Scientist: The target is a DUF3298 domain-containing protein: MRLLKFAALGSLVVLLSACQSLFKPGLDDPLPTERLASEHLKPGCQGEQCPLVNIDTLKFPDEPQLDPIVERALLEMTRENNETPLPASLAAYERQFLDSAEPGWSSYLQAKVREQHDGLVIIELSSYLFTGGAHGMPGRGFINYDRRQHKVLSLQDMLVPGQEEAFWKQAELAHKAWLLANKLDQDADFQKTWPFQRTPHVALTFGAVTLKYDAYSIAPYSYAHPELKIPYPRLNGIVKPNLFPGRG

The starting nanobody, numbered sequentially along its chain, is: QVQLVETGGGLVQPGGSLRLSCTASGFTRYRLASNWVRQAPGKGLEWLSGISGGSGDTYYADSVKGRFTISRDNAKNTLYLQMNSLQPDDTAVYFCAKIIDDIPSPHIDEDSTIWGQGTQVTVSS

Predicted complex (target, then binder):
């Protein structure tokens, strides 16, 4: 190798630095995950009506500060409103739910990695809560974790300052594309009943920015949780350039 | 831990029948919506049928309505798909899937689901 032909001490130091760079783990390497999944019935209960809690979450051994972020985000999905006390932990939530649960009650919480790319970890959150009635209440959410900043990105963190209205105008175009893909573009009654609205659930997914909608937001329950896609080329000058895939 | 396993696939002649089974382990209850999905060679995923977790209401894609029947046995943690009047166009890998919701959707989000490994169904004369 040409390293031996540059036997000067200065050249060796430069080449050693290059070798160190080649062997250092980078932000392009995905974070490993440890899945933690359990389902527990109310203690002492038998039969098909036993209350249950199913928690299917994950930890990040190489980024442990993300663990309490995920736990808190899942716990926030269990609250009816901002006045409800946040449970101290998922284990505490499980005990509280099962202790007070009536027959047939169930609670499901899931966190999974949707994607990792360009130093971003995109975590998808899912919940389902049944406490009687005709059906339960599903919930969805995202965490956009930036490994470079060790920070969860809000929508405001993603956008060029002053570009939020431009972002939502692009979202409206993506909604029209979704209507077309579902053969709803000529259905005026559907569009009147289920008009476009903004969502808090935004993800910096690799192929496009994903907007995810809670049930009953832009479509009836039979459409579950619609996803709108905004291609990154339409977000030039709207989303911060360093958040575009492959540009870092 | 949580696992879905499909069985019952195989080779069948046109007009024949098969019953697919999906057994869940690590799940103790069928409270979430369950679905059958297939992927024909060179094609995308096609949702076929779903059953609501709570009510047990059943739903079918137009392509299989009247020929396929979804059912479940909660005591065995098993989901079934009875497939009748099979034709060569039904040749595919068949998957069971669960979503974190009590109502199935023909617009299944792959990232929001738990999938089985699939079972091959081949319909040929």
């Amino acid at each position: 190798m040409r390293l031996l032909k540059f036997a000067a001490l200065g050249s060796l130091v430069v080449l050693l630095s290059a070798c160190q760079s080649l062997f250092k783990p980078g932000l392009d390497d995905p974070l490993p995950t440890e899945r933690l999944a359990s389902e527990h019935l109310k203690p002492g209960c038998q039969g098909e009506q036993c209350p249950l809690v199913n928690i299917d979450t994950l930890k990040f051994p190489d980024e442990p500060q993300l663990d309490p972020i995920v736990e808190r985000a899942l716990l926030e999905m269990t609250r009816e409103n901002n006045e409800t006390p946040l449970p101290a932990s998922l284990a505490a939530y499980e005990r509280q739910f099962l202790d007070s649960a009536e027959p047939g009650w169930s609670s499901y919480l899931q966190a999974k990695v949707r994607e990792q790319h360009d130093g971003l970890v995109i975590i998808e959150l899912s919940s389902y809560l049944f406490t009687g009635g005709a059906h339960g209440m599903p919930g969805r959410g995202f965490i956009n974790y930036d490994r470079r900043q060790h920070k969860v990105l809000s929508l405001q963190d993603m956008l060029v300052p002053g570009q939020e209205e431009a972002f939502w105008k692009q979202a409206e175009l993506a909604h029209k594309a979704w209507l077309l893909a579902n053969k709803l573009d000529q259905d005026a009654d559907f569009q009147k009943t289920w008009p476009f609205q903004r969502t808090p659930h935004v993800a910096l997914t690799f192929g496009a920015v994903t907007l995810k909608y809670d049930a009953y937001s832009i479509a009836p329950y039979s459409y579950a949780h619609p996803e709108l896609k905004i291609p990154y080329p339409r977000l030039n000058g709207i989303v911060k350039p360093n958040l575009f895939p492959g540009r870092g | 831990q949580v696992q879905l396993v499909e069985t019952g696939g195989g080779l069948v002649q046109p007009g024949g029948s098969l019953r697919l089974s999906c057994t869940a382990s690590g799940f103790t209850r069928y409270r979430l919506a369950s679905n059958w999905v297939r992927q024909a060679p060179g094609k995308g995923l096609e949702w076929l049928s779903g059953i609501s977790g709570g009510s047990g209401d059943t739903y079918y894609a137009d392509s299989v309505k009247g020929r396929f029947t979804i059912s479940r046995d909660n005591a065995k943690n098993t989901l079934y798909l009875q497939m009748n009047s099979l034709q060569p166009d039904d040749t595919a890998v068949y998957f069971c899937a669960k979503i974190i919701d009590d109502i199935p959707s023909p617009h299944i989000d792959e990232d929001s689901t738990i999938w089985g490994q699939g079972t091959q169904v081949t319909v040929s004369s």

Colleague: All structures and outcomes here are computed predictions, and real binding may differ.

Scientist: What comes of changing binder arginine 29 to histidine? In CDR1, the arginine rests on target Leu52 and hydrogen-bonds to the target's Gly47 backbone.

Colleague: The variant is superior by the score and becomes the current lead. His29 has no lasting contact, but binder Phe27 now meets target Glu39, so the benefit may be indirect.

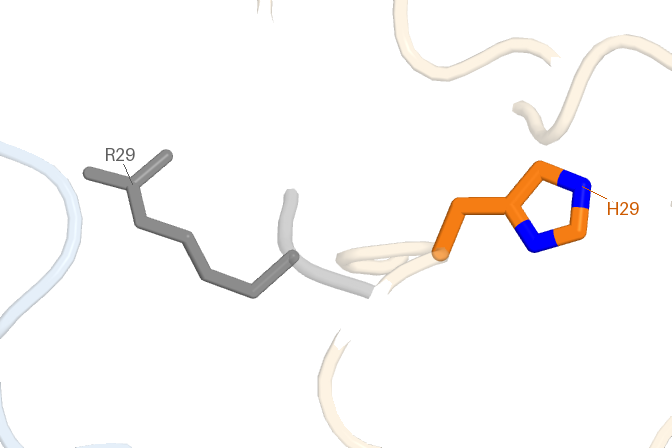
Arginine 29 to histidine, with the old binder overlaid on the new pose; close-ups show old side chains gray, new ones orange and any target residues blue. Only one of the repeated predictions is pictured each time, with dashes for its possible hydrogen bonds; the description keeps to bonds found in a majority of the models.

Scientist: And isoleucine 100 to aspartate, in CDR3? The isoleucine lies against target Gln110, Ser126, Ser127 and Tyr128, and its backbone bonds to target Arg140.

Colleague: That is far inferior by the score. No reliable pose emerges, probably because this patch of target strands needs nonpolar cover and tolerates a buried charge poorly.

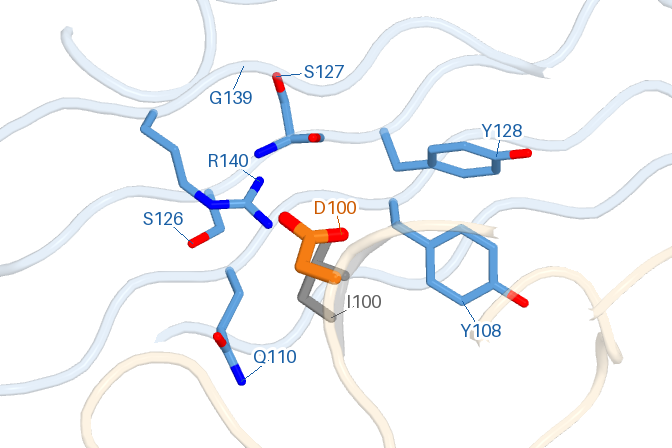
Isoleucine 100 to aspartate, overlaid on the earlier pose, with target Gln110, Ser126, Tyr128 and Arg140.

Scientist: Binder Ser112 hydrogen-bonds to target Ser126 and Arg140. What about serine 112 to threonine?

Colleague: The score is about level, so serine stays. Threonine leans on target Glu124 instead, perhaps an even trade.

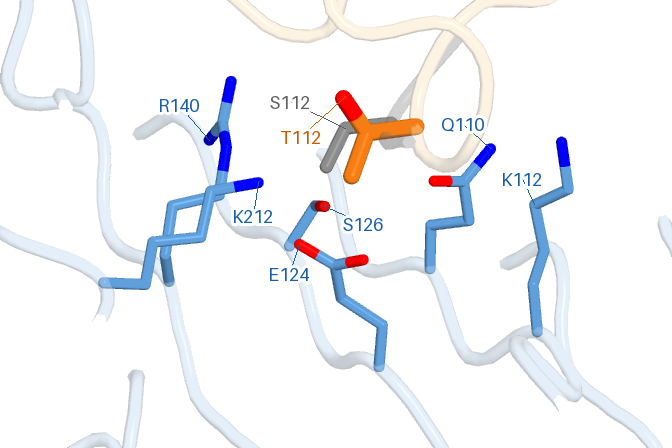
Serine 112 to threonine, with target Glu124, Ser126 and Arg140.

Scientist: In CDR1, Gly26 only grazes target Glu39. How does glycine 26 to tyrosine fare?

Colleague: It roughly ties with the current lead and is set aside. Its backbone bonds to target Asn54, possibly offset by binder Phe27 leaving target Glu39 and binder Ser112 releasing target Ser126.

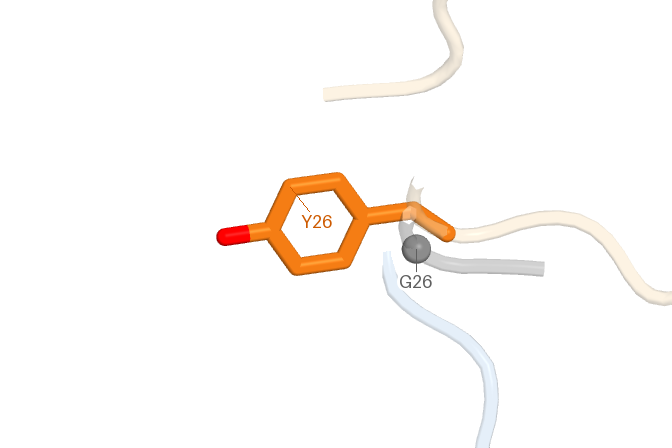
Glycine 26 to tyrosine in the binder.

Scientist: And glycine 26 to phenylalanine, at that same spot?

Colleague: Again the score hardly moves, and glycine stays. Phe26 brushes target Glu39 and Asn54, while binder Phe27 shifts from the former to the latter. Neither aromatic replacement seems to find a pocket.

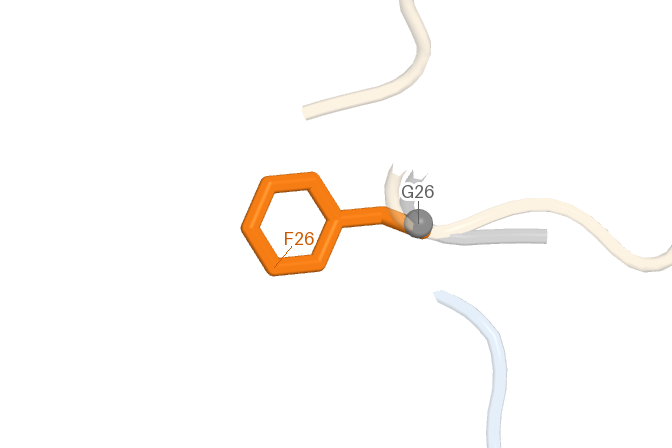
Glycine 26 to phenylalanine in the binder.

Scientist: What of isoleucine 114 to serine? This CDR3 residue lightly contacts target Asp56 and Gln110.

Colleague: It scores about the same and is not kept. Serine skims target Gln110, and binder Val2 loses its backbone bond to target Arg35. The isoleucine's bulk appears dispensable.

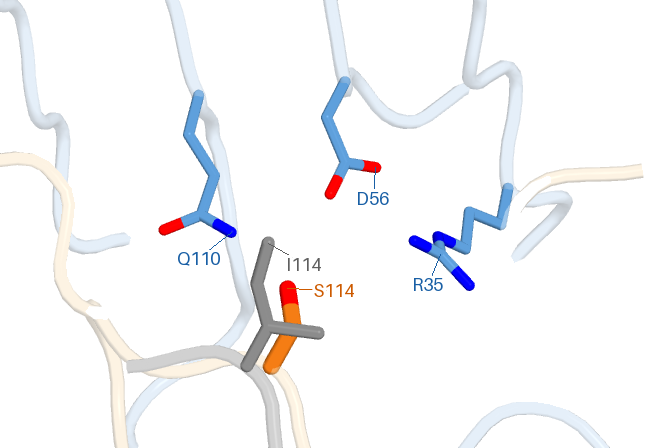
Isoleucine 114 to serine, with target Arg35, Asp56 and Gln110.

Scientist: Binder Glu110 has no regular partner on the target. What does glutamate 110 to leucine do?

Colleague: Little, by the score, so glutamate remains. Leucine finds no partner either, and the bond from binder Ser112 to target Ser126 lapses without evident cost.

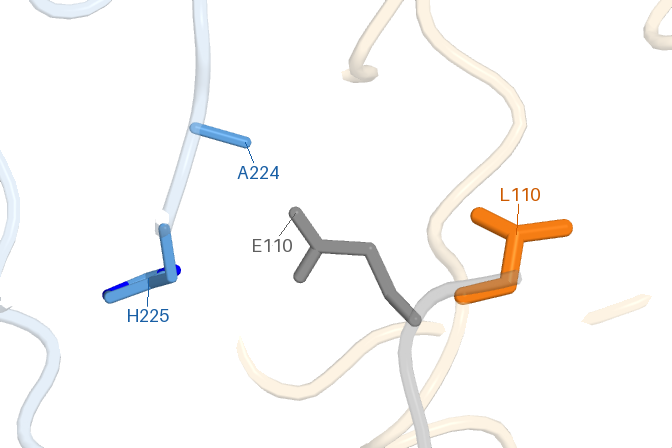
Glutamate 110 to leucine, with target Ala224 and His225.

Scientist: Binder Asp111 forms a salt bridge with target Arg114 but sits near the target's acidic Glu124 and Glu227. How about aspartate 111 to glutamine?

Colleague: The variant is on a par with the current lead, which stands. Glutamine holds no stable contact, so losing the attraction may cancel the relief from repulsion.

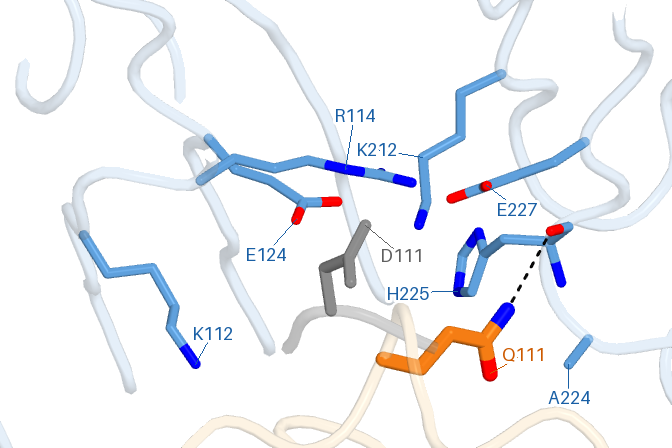
Aspartate 111 to glutamine, with target Arg114, Glu124 and Glu227.

Scientist: Take aspartate 102 to phenylalanine, in CDR3. The aspartate touches target Tyr128 and His135, hydrogen-bonding to that tyrosine and the target's Gly136 backbone.

Colleague: The score is essentially unchanged, and aspartate stays. Phenylalanine still meets both target rings, perhaps replacing the hydrogen bonds with aromatic packing. Binder Glu110 gains a backbone bond to target Lys112, while binder Arg31 leaves target Tyr108.

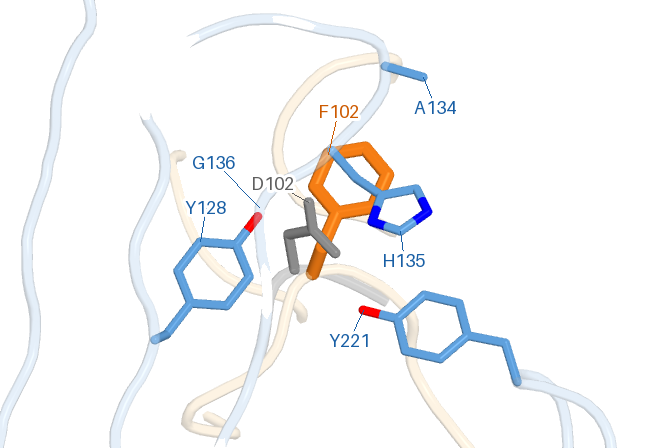
Aspartate 102 to phenylalanine, with target Tyr128, His135 and Gly136.

Scientist: Back at the binder's salt bridge to target Arg114, what about aspartate 111 to histidine?

Colleague: By the score it is superior, and it becomes the current lead. His111 lies against target Arg114 and hydrogen-bonds to it, while its backbone bonds to target Lys112. It plausibly keeps a grip without repelling the nearby glutamates. Binder Arg31 also gains bonds to the target's Gly104 and Trp105 backbones.

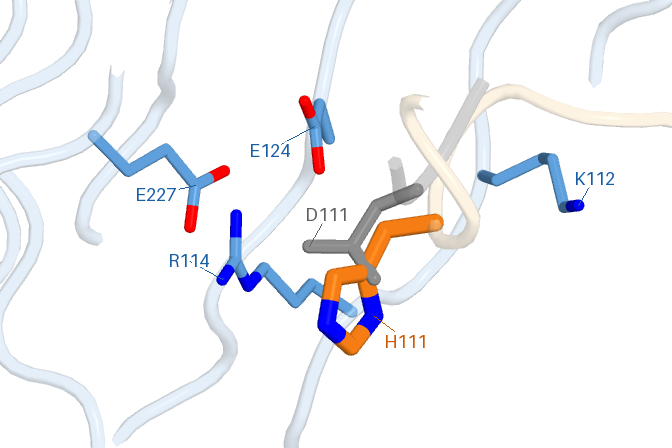
Aspartate 111 to histidine, with target Lys112, Arg114, Glu124 and Glu227.

Scientist: Binder His29 has no persistent target contact. What follows from histidine 29 to leucine?

Colleague: This mutation is superior by the score and joins His111 in the current lead. Leucine has no persistent contact either. Binder Val2 trades its backbone bond to target Arg35 for packing and leaves target Ala37, but the contacts do not explain the gain.

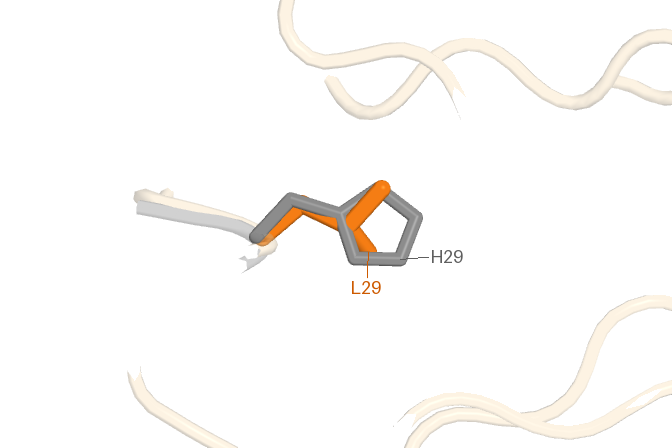
Histidine 29 to leucine in the binder.

Scientist: In CDR3, Asp109 forms salt bridges with target Arg140 and Lys212, close to target Glu124 and Glu227. How does aspartate 109 to histidine compare?

Colleague: It is far inferior by the score. Histidine holds no target residue, and binder Arg31 loses its bonds to target Gly104 and Trp105. The two salt bridges likely outweigh any repulsion from the glutamates.

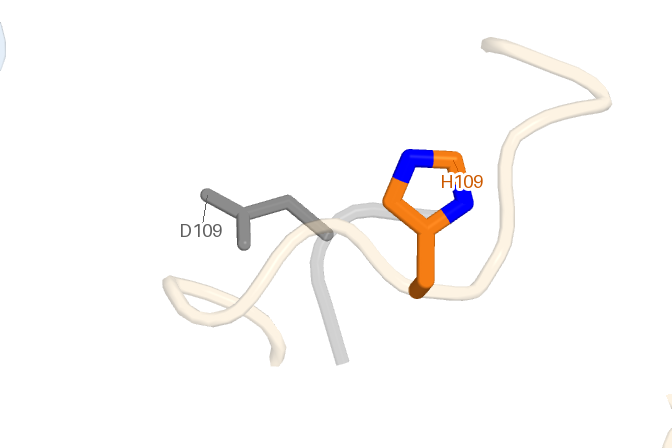
Aspartate 109 to histidine, with the old binder overlaid on the new pose.

Scientist: And glycine 54 to arginine, in CDR2, where glycine makes no consistent contact?

Colleague: The result is a near tie, so glycine stays. Arginine bonds to the target's Gly104 backbone and reaches target Phe130, but binder Arg31 lets go of target Gly104 and Trp105. The two arginines may compete for one loop.

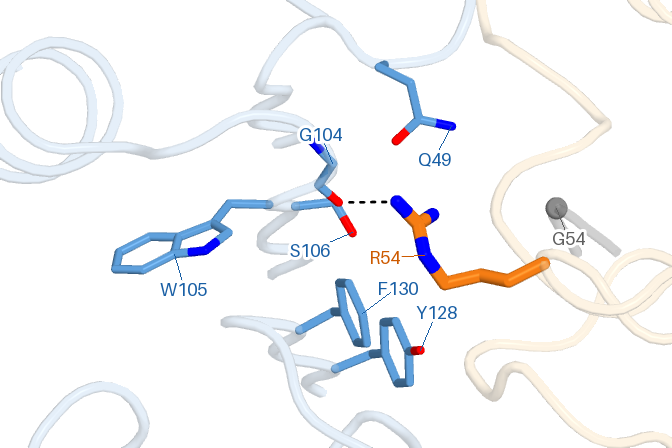
Glycine 54 to arginine, with target Gly104, Trp105 and Phe130.

Scientist: Pro106 in CDR3 also lacks a firm target contact. What about proline 106 to leucine?

Colleague: That variant is inferior by the score. Leucine merely grazes target Ser222, while binder Ile100 loses its hold on target Ser126, Ser127 and Arg140. Proline's rigid ring probably shapes the loop that seats Ile100.

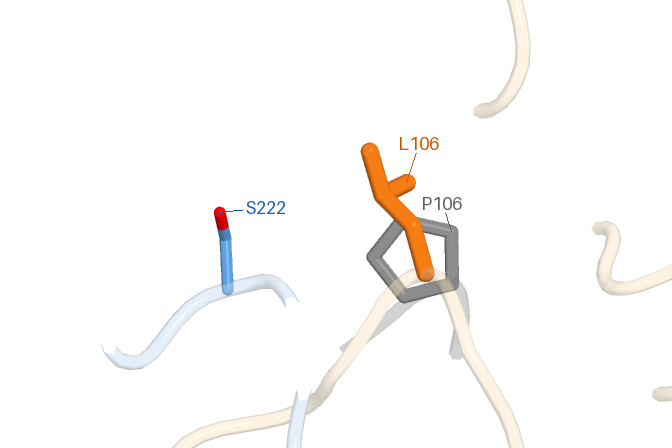
Proline 106 to leucine, with target Ser222.

Scientist: Binder His111 engages target Lys112 and Arg114. What happens with histidine 111 to threonine?

Colleague: The two are comparable by the score, and histidine stays. Threonine keeps the backbone bond to target Lys112 and rests on target Arg114 and Glu124. Given the glutamine result, the useful combination seems to be shedding the negative charge while staying in contact.

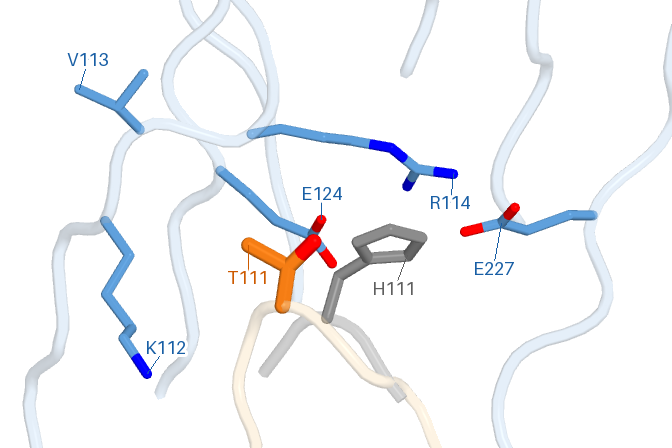
Histidine 111 to threonine, with target Lys112, Arg114 and Glu124.

Scientist: In CDR1, Arg31 bonds to the backbones of target Cys50, Gly104 and Trp105 and touches target Leu52. What of arginine 31 to isoleucine?

Colleague: The score barely shifts, leaving the current lead in place. Isoleucine settles against target Tyr108, and binder Asp102 bonds to the target's Gly136 backbone, which together may compensate for the lost bonds.

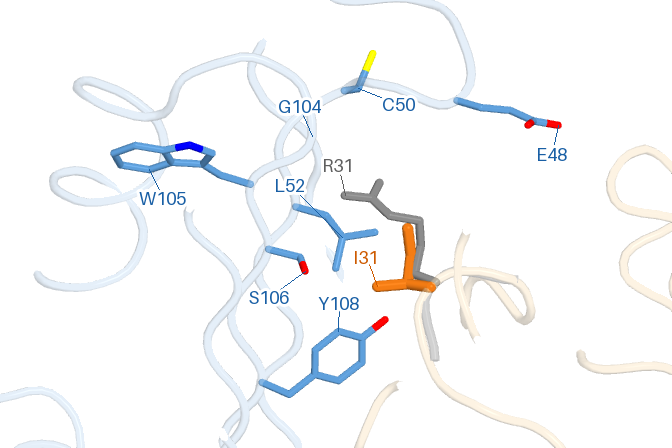
Arginine 31 to isoleucine, with target Cys50, Leu52, Gly104, Trp105 and Tyr108.

Scientist: And aspartate 109 to asparagine, where the binder pairs with target Arg140 and Lys212?

Colleague: It comes out inferior by the score. Asparagine keeps no steady contact, and binder Asp101 loses its packing against target Tyr221. Since asparagine is similar in size but neutral, the charge is probably what matters.

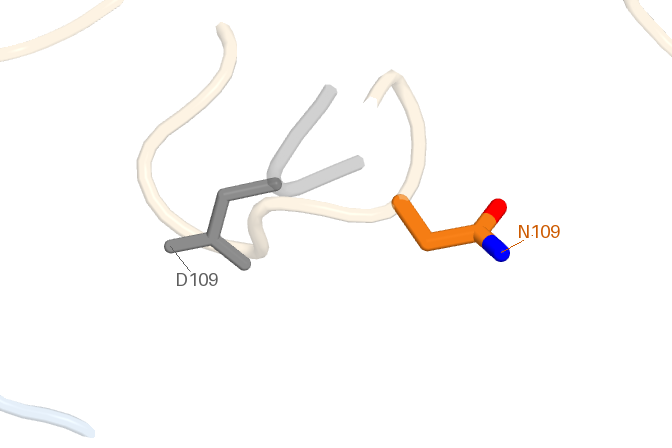
Aspartate 109 to asparagine, with the old binder overlaid on the new pose.

Scientist: Which design is best overall?

Colleague: The one carrying arginine 29 to leucine and aspartate 111 to histidine. It is far superior to the start by the score, with a confidently predicted interface: QVQLVETGGGLVQPGGSLRLSCTASGFTLYRLASNWVRQAPGKGLEWLSGISGGSGDTYYADSVKGRFTISRDNAKNTLYLQMNSLQPDDTAVYFCAKIIDDIPSPHIDEHSTIWGQGTQVTVSS

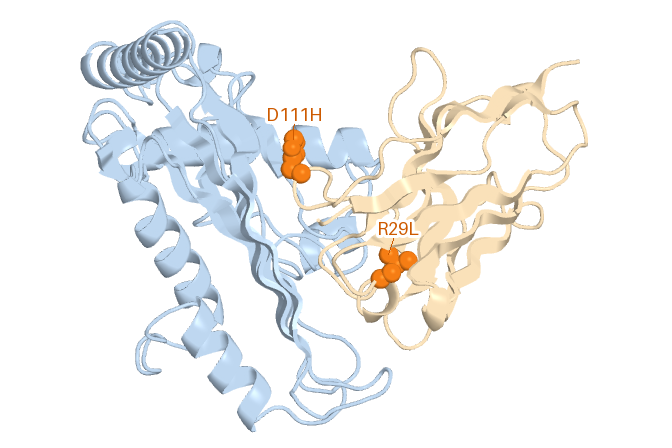
The final complex, with the target pale blue, the binder pale orange and side chains that differ from the start as orange spheres.

Scientist: So what does this target want from a binder?

Colleague: The predictions favor an interface carried by CDR3. That means nonpolar Ile100 against target Gln110, Ser126 and Ser127, negative Asp109 for target Arg140 and Lys212, and histidine or threonine at 111 against target Arg114, with Pro106 apparently bracing the loop. Binder Leu32 and residues 101 to 103 cover the target's Tyr108, Tyr128 and Tyr221.

Leucine is the best residue tried at binder position 29, for unclear reasons, while positions 31 and 102 accept either the polar or the nonpolar option tried. Extra bulk at 26 or 54 brings no predicted gain. The changes to avoid are burying an acid at 100, removing the charge at 109 and loosening the loop at 106.